# Tuning a minibinder against a nucleoside-diphosphate-sugar epimerase

The target is a nucleoside-diphosphate-sugar epimerase from Bacteroidota. Its site is built largely from loops, with contributions from helices and strands, and mixes charged, polar and hydrophobic side chains.

Target sequence: MVRTILITGATGYLGLKFVQSIIQEGYTICVLKRDSSNISNLKALSDNIKFYPSDDAGIDSAFKENNVDLIIHFATLYGRKGENIFEIKEANLDFPLRLLHAAVGNKVKYFLNTGTSLPYLTNHYSLFKSQFSEWLNYFSSQIVTINLLLEHFYGPDDDDSKFVTAMIGKMKKNVPDIELTAGTQLRDFIFIDDVISAYRCVIGNISLFSGFTDVPLGSGETVSIRNLVEIIKESSKSQTRLLFGSIPMRKTELLCSNADISILQNLGWTPKFSLNEGIKKTIDSYKL

Starting binder, 91 residues: GLSEEERGRAFFKLMKEFRKKIVEASEKGELLNKEDLLEFISKGGYTKEEKVRKLEEFMSEYAAQDDDFDPDEEQLMQIAQEVRDELKAQL

Folding the sequences together gives this model.
Amino acid sequence: MVRTILITGATGYLGLKFVQSIIQEGYTICVLKRDSSNISNLKALSDNIKFYPSDDAGIDSAFKENNVDLIIHFATLYGRKGENIFEIKEANLDFPLRLLHAAVGNKVKYFLNTGTSLPYLTNHYSLFKSQFSEWLNYFSSQIVTINLLLEHFYGPDDDDSKFVTAMIGKMKKNVPDIELTAGTQLRDFIFIDDVISAYRCVIGNISLFSGFTDVPLGSGETVSIRNLVEIIKESSKSQTRLLFGSIPMRKTELLCSNADISILQNLGWTPKFSLNEGIKKTIDSYKL
Amino acid sequence: GLSEEERGRAFFKLMKEFRKKIVEASEKGELLNKEDLLEFISKGGYTKEEKVRKLEEFMSEYAAQDDDFDPDEEQLMQIAQEVRDELKAQL
């Protein structure tokens, strides 16, 4: 039975939404945070959340003061804002490995990782995420490790560097035009509420897992980038001109990314939001 | 001369053209660096202060076509940041 959860990245988009969804469930919630993190949104949710620094001493204190059953790792660095390779490595490999190693030493039962569906050689982010998953597998005889392979999630209040949010922002401003590739690649976009319900589904069934398990997490359906952008334009009622084909497609463009959601479906999970519904909710919440 | 808005659009066009050069170099197994970008943007007649401001605008407004930067896009952002930092340190 999971009673105490230690969470990284709880101040980030996905992590905060997750904490909001479970705050009334009776868990003891511990959060590892960097000194620079703004925890005001978490404090507004509950006075009972326990905060610890994310350095070695903070990790040690979190384990010594609490009987942690489950770690949920959300903290990540995407590398979209000019971060160098070693900053990305520290965030996506070095820190989570230190946390995993400490978790094994403190006999934590479960480690739920936020992984990626990206092929491992796509970029620095995907390579370091893949390397960490090898360590999840390596330690899986001592701690049950679950690696959620996230497709592209989106929703209200997401980061402006994310594609869906960026397109909504430009279209709400009615910029004259947006230069785009032909957009023929197929991608799996999943609404944030469906991501959260999948995490909750895994947690509710966590005793069914053993060893190391990769769990694809997406909507299970695809859309071309062209069609996605057209849906955003229609739903936002934008006058922006879409200049498809003005940017060349990547030579090594992945043709299709789509989650096989059968593991989650066997646990009783299914996505609730169509792409049109999720995009409309995201646009309706957008503030200029 | 050009308006501030026209100069901004021209700068973004230069950065997009530089991205194409990164792709072409990568196809040949070559790497571009900050000196290549410095030379490339010298053609536009921008002041050092303008270059810093325009690079900051470019990095904040750029979005990949499917959330995922490929290695060429990662390189573009890293080079842009290095050039911005070097020029800013000279002001």
């Amino acid at each position: 039975m999971v009673r105490t959860i230690l969470i990284t990245g709880a101040t980030g988009y996905l992590g905060l939404k997750f904490v909001q969804s479970i705050i009334q469930e009776g868990y003891t919630i511990c959060v590892l945070k960097r000194d620079s993190s703004n925890i005001s949104n978490l404090k507004a949710l509950s006075d009972n959340i326990k905060f610890y620094p994310s350095d070695d001493a903070g990790i040690d204190s979190a384990f010594k003061e609490n009987n942690v059953d489950l770690i949920i790792h959300f903290a990540t660095l995407y590398g979209r804002k000019g971060e160098n390779i070693f900053e990305i490595k520290e965030a996506n490999l070095d820190f989570p490995l230190r946390l995993l190693h400490a978790a094994v030493g403190n006999k934590v039962k479960y480690f739920l990782n936020t992984g990626t569906s990206l092929p491992y050689l796509t970029n620095h982010y995907s390579l370091f995420k893949s390397q960490f998953s090898e360590w999840l597998n390596y330690f899986s005889s001592q701690i049950v490790t679950i690696n959620l392979l996230l497709e592209h999630f989106y929703g209200p209040d997401d980061d402006d560097s994310k594609f869906v949010t960026a397109m909504i922002g430009k279209m709400k401003k009615n910029v004259p035009d947006i230069e785009l590739t032909a957009g023929t690649q197929l991608r799996d976009f999943i609404f944030i509420d469906d991501v959260i319900s999948a995490y909750r589904c895994v947690i509710g069934n966590i005793s069914l897992f053993s060893g190391f398990t990769d769990v694809p997490l997406g909507s299970g359906e695809t859309v071309s980038i062209r069609n996605l952008v057209e849906i955003i334009k229609e739903s936002s009622k934008s006058q922006t001109r879409l200049l498809f084909g003005s940017i060349p497609m990547r030579k090594t463009e992945l043709l299709c990314s789509n989650a096989d959601i059968s593991i989650l479906q066997n646990l009783g999970w299914t996505p609730k939001f169509s792409l049109n519904e999720g995009i409309k909710k995201t646009i309706d919440s957008y503030k200029l | 001369g050009l308006s501030e808005e026209e100069r901004g659009r021209a700068f973004f066009k230069l950065m997009k053209e530089f991205r194409k050069k990164i792709v072409e170099a990568s196809e040949k197994g070559e790497l571009l660096n900050k000196e290549d970008l410095l030379e490339f943007i010298s053609k536009g007649g921008y002041t050092k202060e303008e270059k810093v401001r325009k690079l900051e605008e470019f990095m904040s407004e750029y979005a990949a076509q499917d959330d995922d930067f490929d290695p060429d896009e990662e390189q573009l952002m890293q080079i842009a940041q290095e050039v911005r930092d070097e020029l800013k340190a000279q002001l």

The binder approaches mainly through helix 3, helix 4 and the acidic loop between them. All structures and binding outcomes described here come from computation, not measurement. Each mutant is made from, and compared with, the best design so far, called the incumbent. Target residues are always labelled as such; all others belong to the binder.

## 1. Q65N and Q81D

This pair of swaps is predicted to be damaging, so the starting design remains the incumbent. Q65 in helix 3 rests against target T181, and Q81 in helix 4 against target G82. Both replacements are shorter and may fail to reach, but the mutant cannot be placed reliably on the target, leaving the cause uncertain.

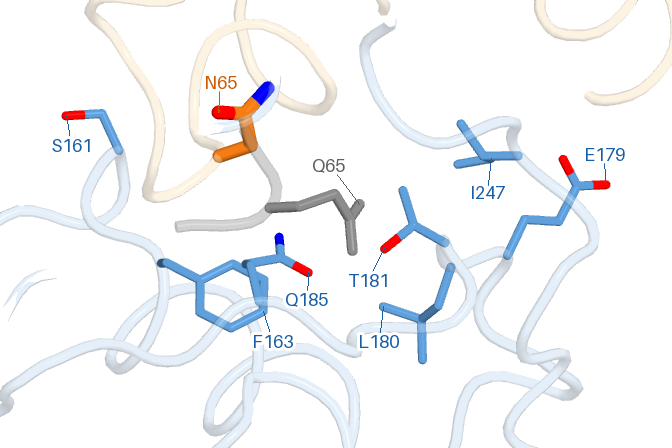
Q65N, overlaid on the earlier design's pose near target E179, T181 and I247, with the old side chain gray, the new one orange and target residues blue. Only one of the repeated predictions is pictured each time, with dashes for its possible hydrogen bonds; the description keeps to bonds found in a majority of the models.

## 2. A64M, D67E and D70G

The predicted effect is strongly positive, and all three swaps are carried forward. In helix 3, A64 only grazes the target, whereas M64 lies against target D160, S161 and A166. In the loop, D67 contacts target R80, K162 and F163. E67 instead settles among target H152, F163, R187 and I225, hydrogen bonding to target Q185 and forming a salt bridge with target R187. G70 gives up a salt bridge to target R250 but may let the loop bend more freely. Any of these changes could contribute.

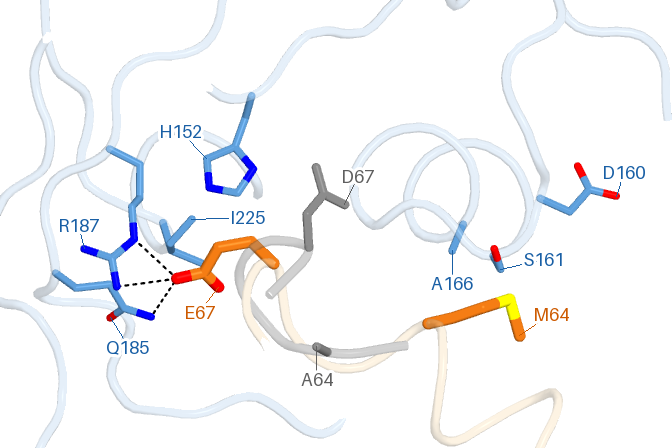
D67E and A64M with target H152, D160, S161, A166, Q185, R187 and I225.

## 3. E74L

Leucine at this helix 4 position is predicted to be severely damaging and is discarded. E74 sits against target N123 and H124, hydrogen bonding to both the backbone and the side chain of that histidine. L74 touches target G79 and N123, but its hydrocarbon side chain cannot accept hydrogen bonds. Nearby Q78 also loses its bonds to target E83 and H124, suggesting that the glutamate supports a wider polar network.

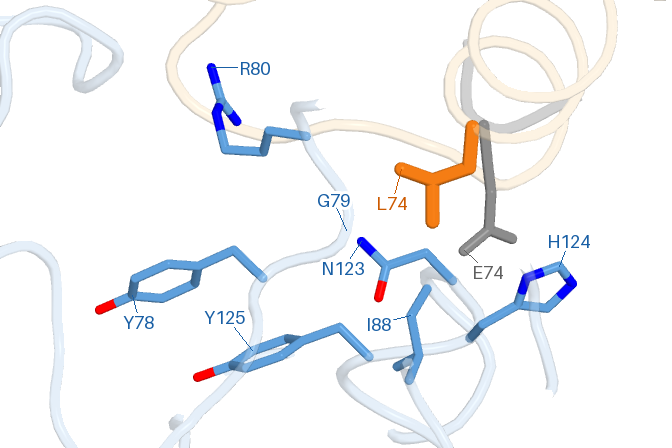
E74L beside target G79, N123 and H124.

## 4. S60K

S60K is predicted to be advantageous, and this mutant becomes the incumbent. Neither serine nor lysine at this helix 3 position makes a persistent contact with the target, so the contacts do not explain the gain.

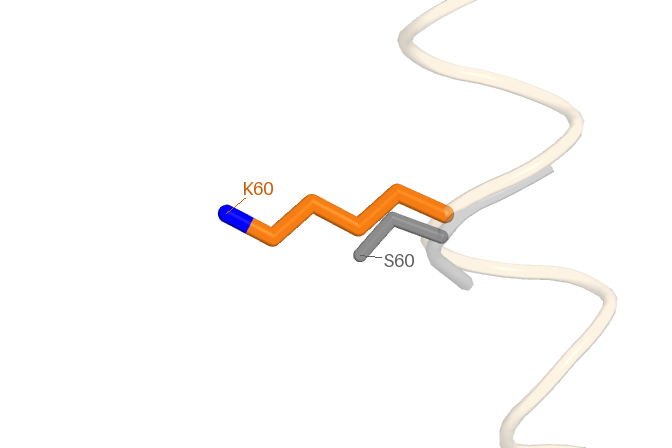
S60K, with no target residue close enough to be drawn.

## 5. A63K and Q81F

Together these swaps have a strongly negative predicted effect, and neither is kept. In helix 3, the backbone of A63 hydrogen bonds to target R80. K63 instead meets target D160, A166 and K170, forming a salt bridge with the aspartate. Meanwhile E61 loses its salt bridge to target K170, and M64 leaves target S161 and A166. F81 touches target G82, as glutamine does. The new ion pair may cost more than it returns, although the phenylalanine could share the blame.

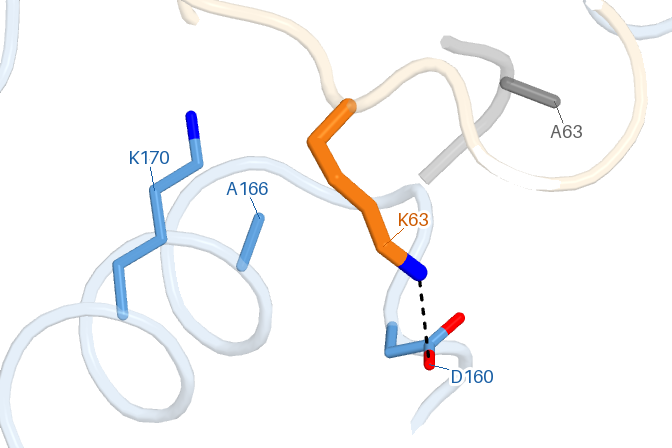
A63K near target D160, A166 and K170, with the old binder overlaid on the new pose.

## 6. E67K

Reversing this loop charge is predicted to be highly damaging, so E67 stays. Lysine forfeits the glutamate's snug fit, its hydrogen bond to target Q185 and its salt bridge to target R187, making only glancing contacts. Its neighbours suffer too: D66 loses its salt bridge to target R250, and D68 its hydrogen bond to target H152. A pocket containing arginine probably repels another positive charge.

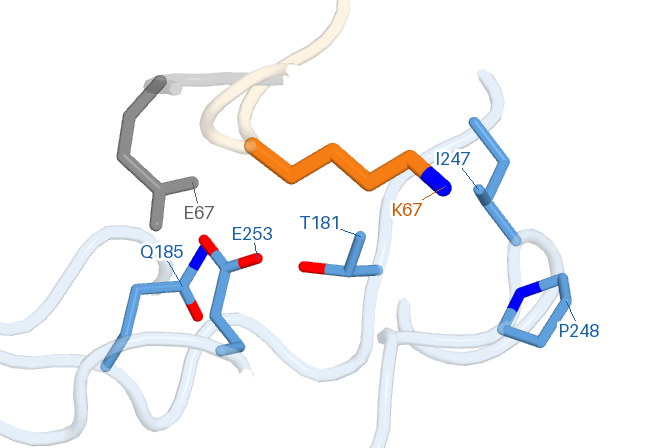
E67K near target Q185, I247 and E253, with the old binder overlaid on the new pose.

## 7. F69K

The predicted effect of F69K is strongly negative, and the incumbent stands. The loop residue F69 leans on target R80 while its backbone hydrogen bonds to target N123. Lysine keeps the backbone bond but loses the arginine contact, plausibly through charge repulsion. E67 also stops packing against target R187, and Q78 loses its bond to target H124.

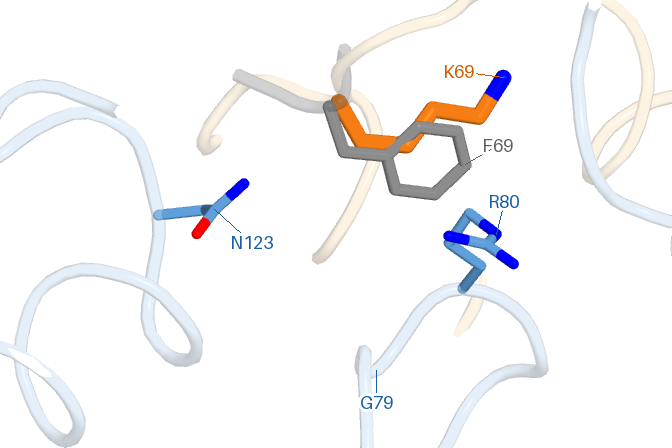
F69K beside target G79, R80 and N123.

## 8. F69L and E73L

This mutant is predicted to be damaging and is set aside. L69 preserves the contacts with target R80 and N123, while L73 in helix 4 abandons a salt bridge to target R250. Elsewhere, some contacts appear, but M77 parts from target K81 and Q78 loses its bond to target H124. The decline cannot be assigned to either swap alone.

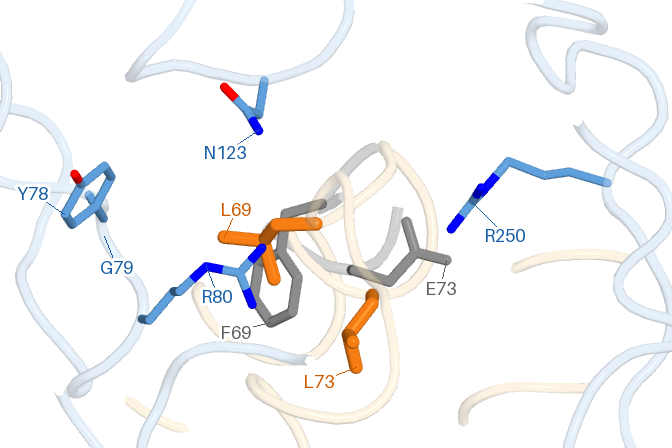
F69L and E73L with target R80, N123 and R250.

## 9. Q65Y and M77Y

Introducing these tyrosines has a large negative predicted effect, leaving the incumbent unchanged. In that design, Q65 in helix 3 lies against target I247, and M77 in helix 4 against target K81. Rigid rings may fit poorly where flexible chains sit, but the mutant yields no dependable bound structure with which to check.

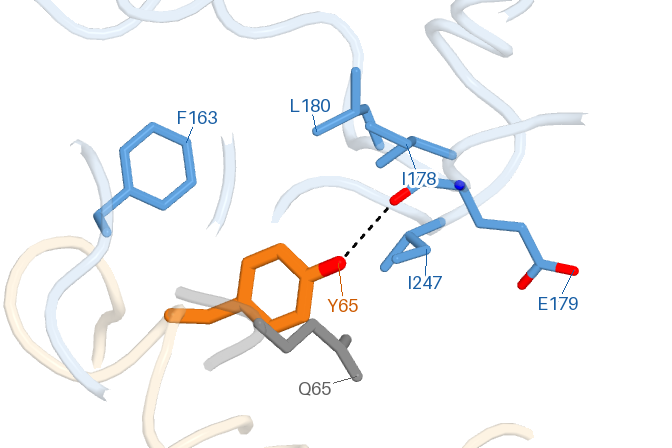
Q65Y near target F163, E179 and I247.

## 10. E27F and D68R

The combination is predicted to be very damaging and is dropped. E27 in helix 1 pairs with target K251, while D68 in the loop pairs with target R187 and hydrogen bonds to target H152. The swaps remove both acids and put a positive charge near target arginines. An electrostatic mismatch is plausible, though the mutant's position on the target is too uncertain to confirm it.

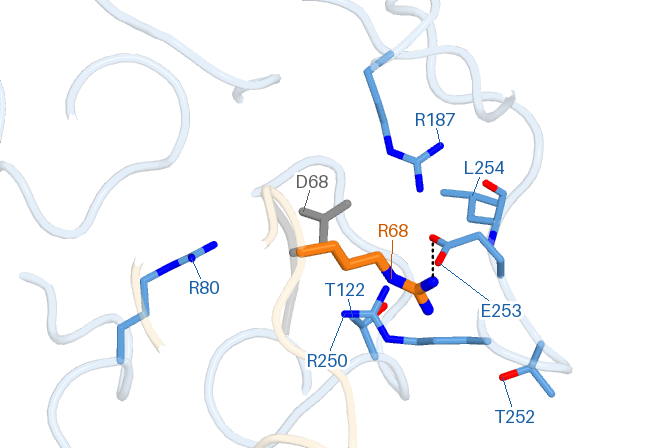
D68R among target R80, R187, R250 and E253.

## 11. F69W

Tryptophan is predicted to be damaging here and is not adopted. Like phenylalanine, it rests on target R80 and bonds through its backbone to target N123. The contacts therefore offer no explanation; perhaps the larger ring is harder for the loop to accommodate.

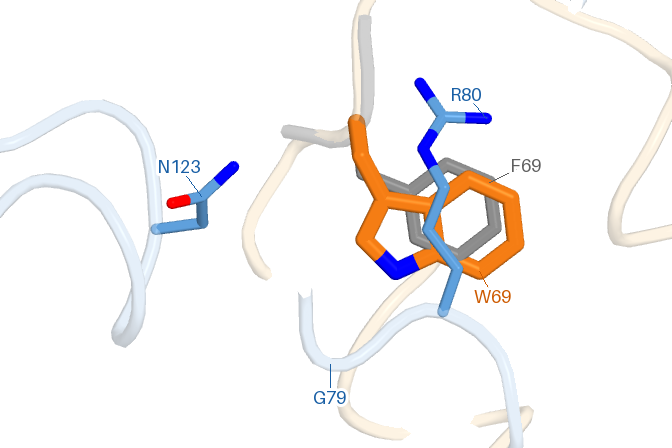
F69W beside target G79, R80 and N123.

## 12. E73H and R84K

For these helix 4 swaps the predicted effect is positive, and both enter the incumbent. H73 gives up the salt bridge to target R250 without finding another lasting partner, and position 84 has none before or after. The gain is not evident from the contacts. It does suggest that this salt bridge is dispensable, so its loss alone may not explain mutant 8.

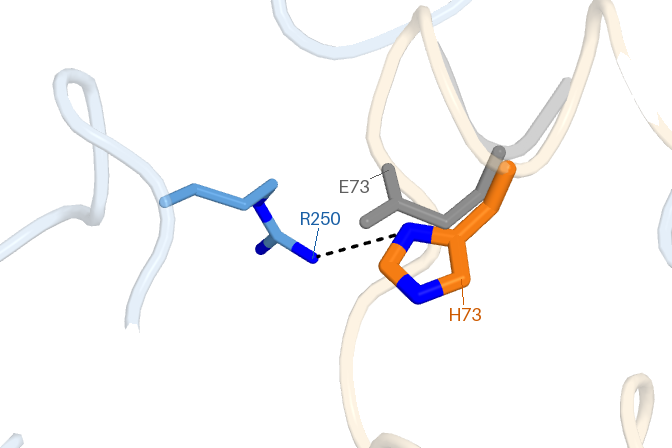
E73H near target R250.

## 13. M59E and E67D

The predicted effect is negative, so M59 and E67 are retained. In helix 3, M59 only brushes target K81, and E59 makes no consistent contact. D67 keeps the polar links to target Q185 and R187 but no longer packs against target H152 or R187. The bond from A63 to target R80 is also lost. Glutamate's extra methylene may fill the pocket better, although M59E could contribute to the decline.

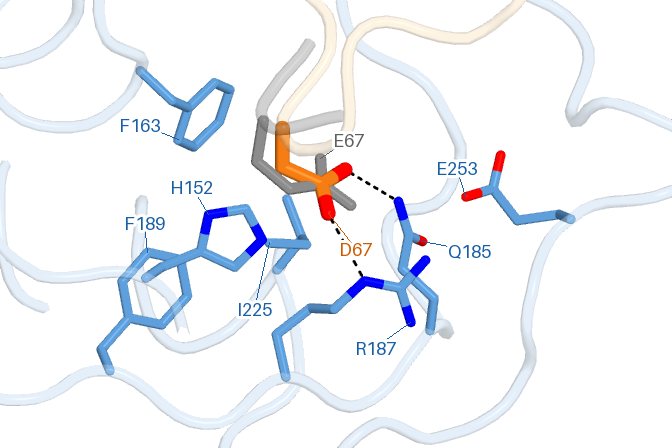
E67D among target H152, F163, Q185, R187 and I225.

## 14. D66F, F69R and Q78T

These swaps are predicted to be severely damaging, and none is carried forward. F66 trades the aspartate's backbone bond to target R80 and salt bridge to target R250 for contact with target I247. R69 gains a hydrogen bond to the backbone of target Y78 but brings its positive charge close to target R80. In helix 4, the shorter T78 loses the glutamine's bonds to target E83 and H124. Each is a plausible liability.

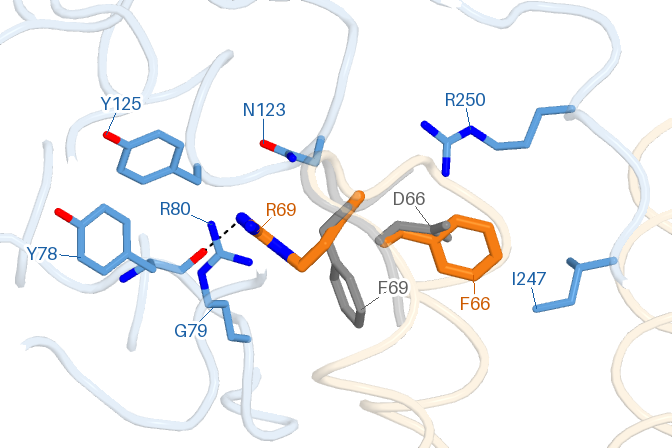
F69R and D66F with target Y78, R80, N123, I247 and R250.

## 15. M64A and F69A

The double alanine mutant is predicted to be advantageous and replaces the incumbent. Position 64 returns to its starting residue, touching target S161 and K162 where methionine touches target S161 and A166. A69 keeps the contacts with target R80 and N123, so these need no ring. The backbone of D68 switches its hydrogen bond from target R250 to target N123, and D72 gains a salt bridge to target R250. Smaller side chains may let the loop settle better, though neither swap is tested alone.

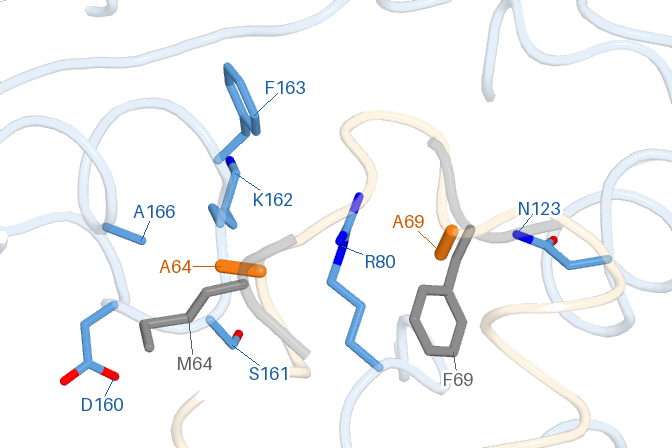
M64A and F69A with target R80, N123, S161, K162 and A166.

## The best design

Mutant 15 is the best overall. It differs from the start by S60K, D67E, F69A, D70G, E73H and R84K, whose combined predicted effect is strongly positive, and its interface is modelled with confidence.

Final sequence: GLSEEERGRAFFKLMKEFRKKIVEASEKGELLNKEDLLEFISKGGYTKEEKVRKLEEFMKEYAAQDEDAGPDHEQLMQIAQEVKDELKAQL

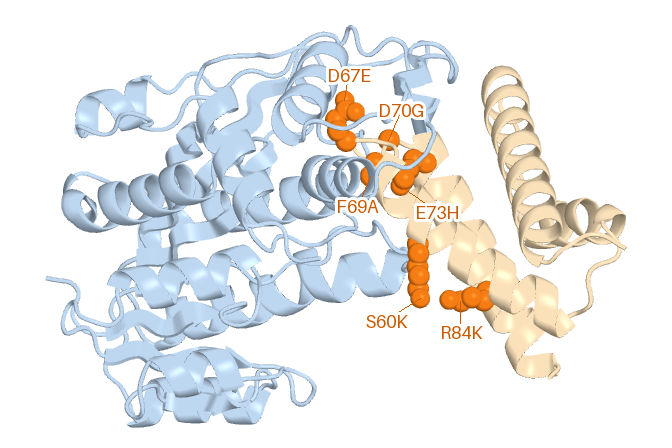
The final complex, with the target pale blue, the binder pale orange and side chains that differ from the start as orange spheres.

## What this target wants from a binder

The predictions favor an acidic loop at the centre of the interface: D66 facing target R250, a glutamate at 67 among target H152, F163, R187 and I225, and D68 engaging target H152 and R187. Beside it, they favor hydrogen bonding side chains on helix 4, particularly E74 at target H124, with Q78 apparently in support. At the edges, K16, E27 and E61 meet opposite charges in the model.

Alanine suffices at 64 and 69, and position 73 need not form a salt bridge. The predictions disfavor positive charge at 67 and 69, and probably at 68, along with tryptophan at 69 and leucine at 74. Changes at 63, 65, 77 and 81 also fare poorly, though only tested in combination, so the cautious choice is to keep A63 small and leave flexible Q65, M77 and Q81 in place.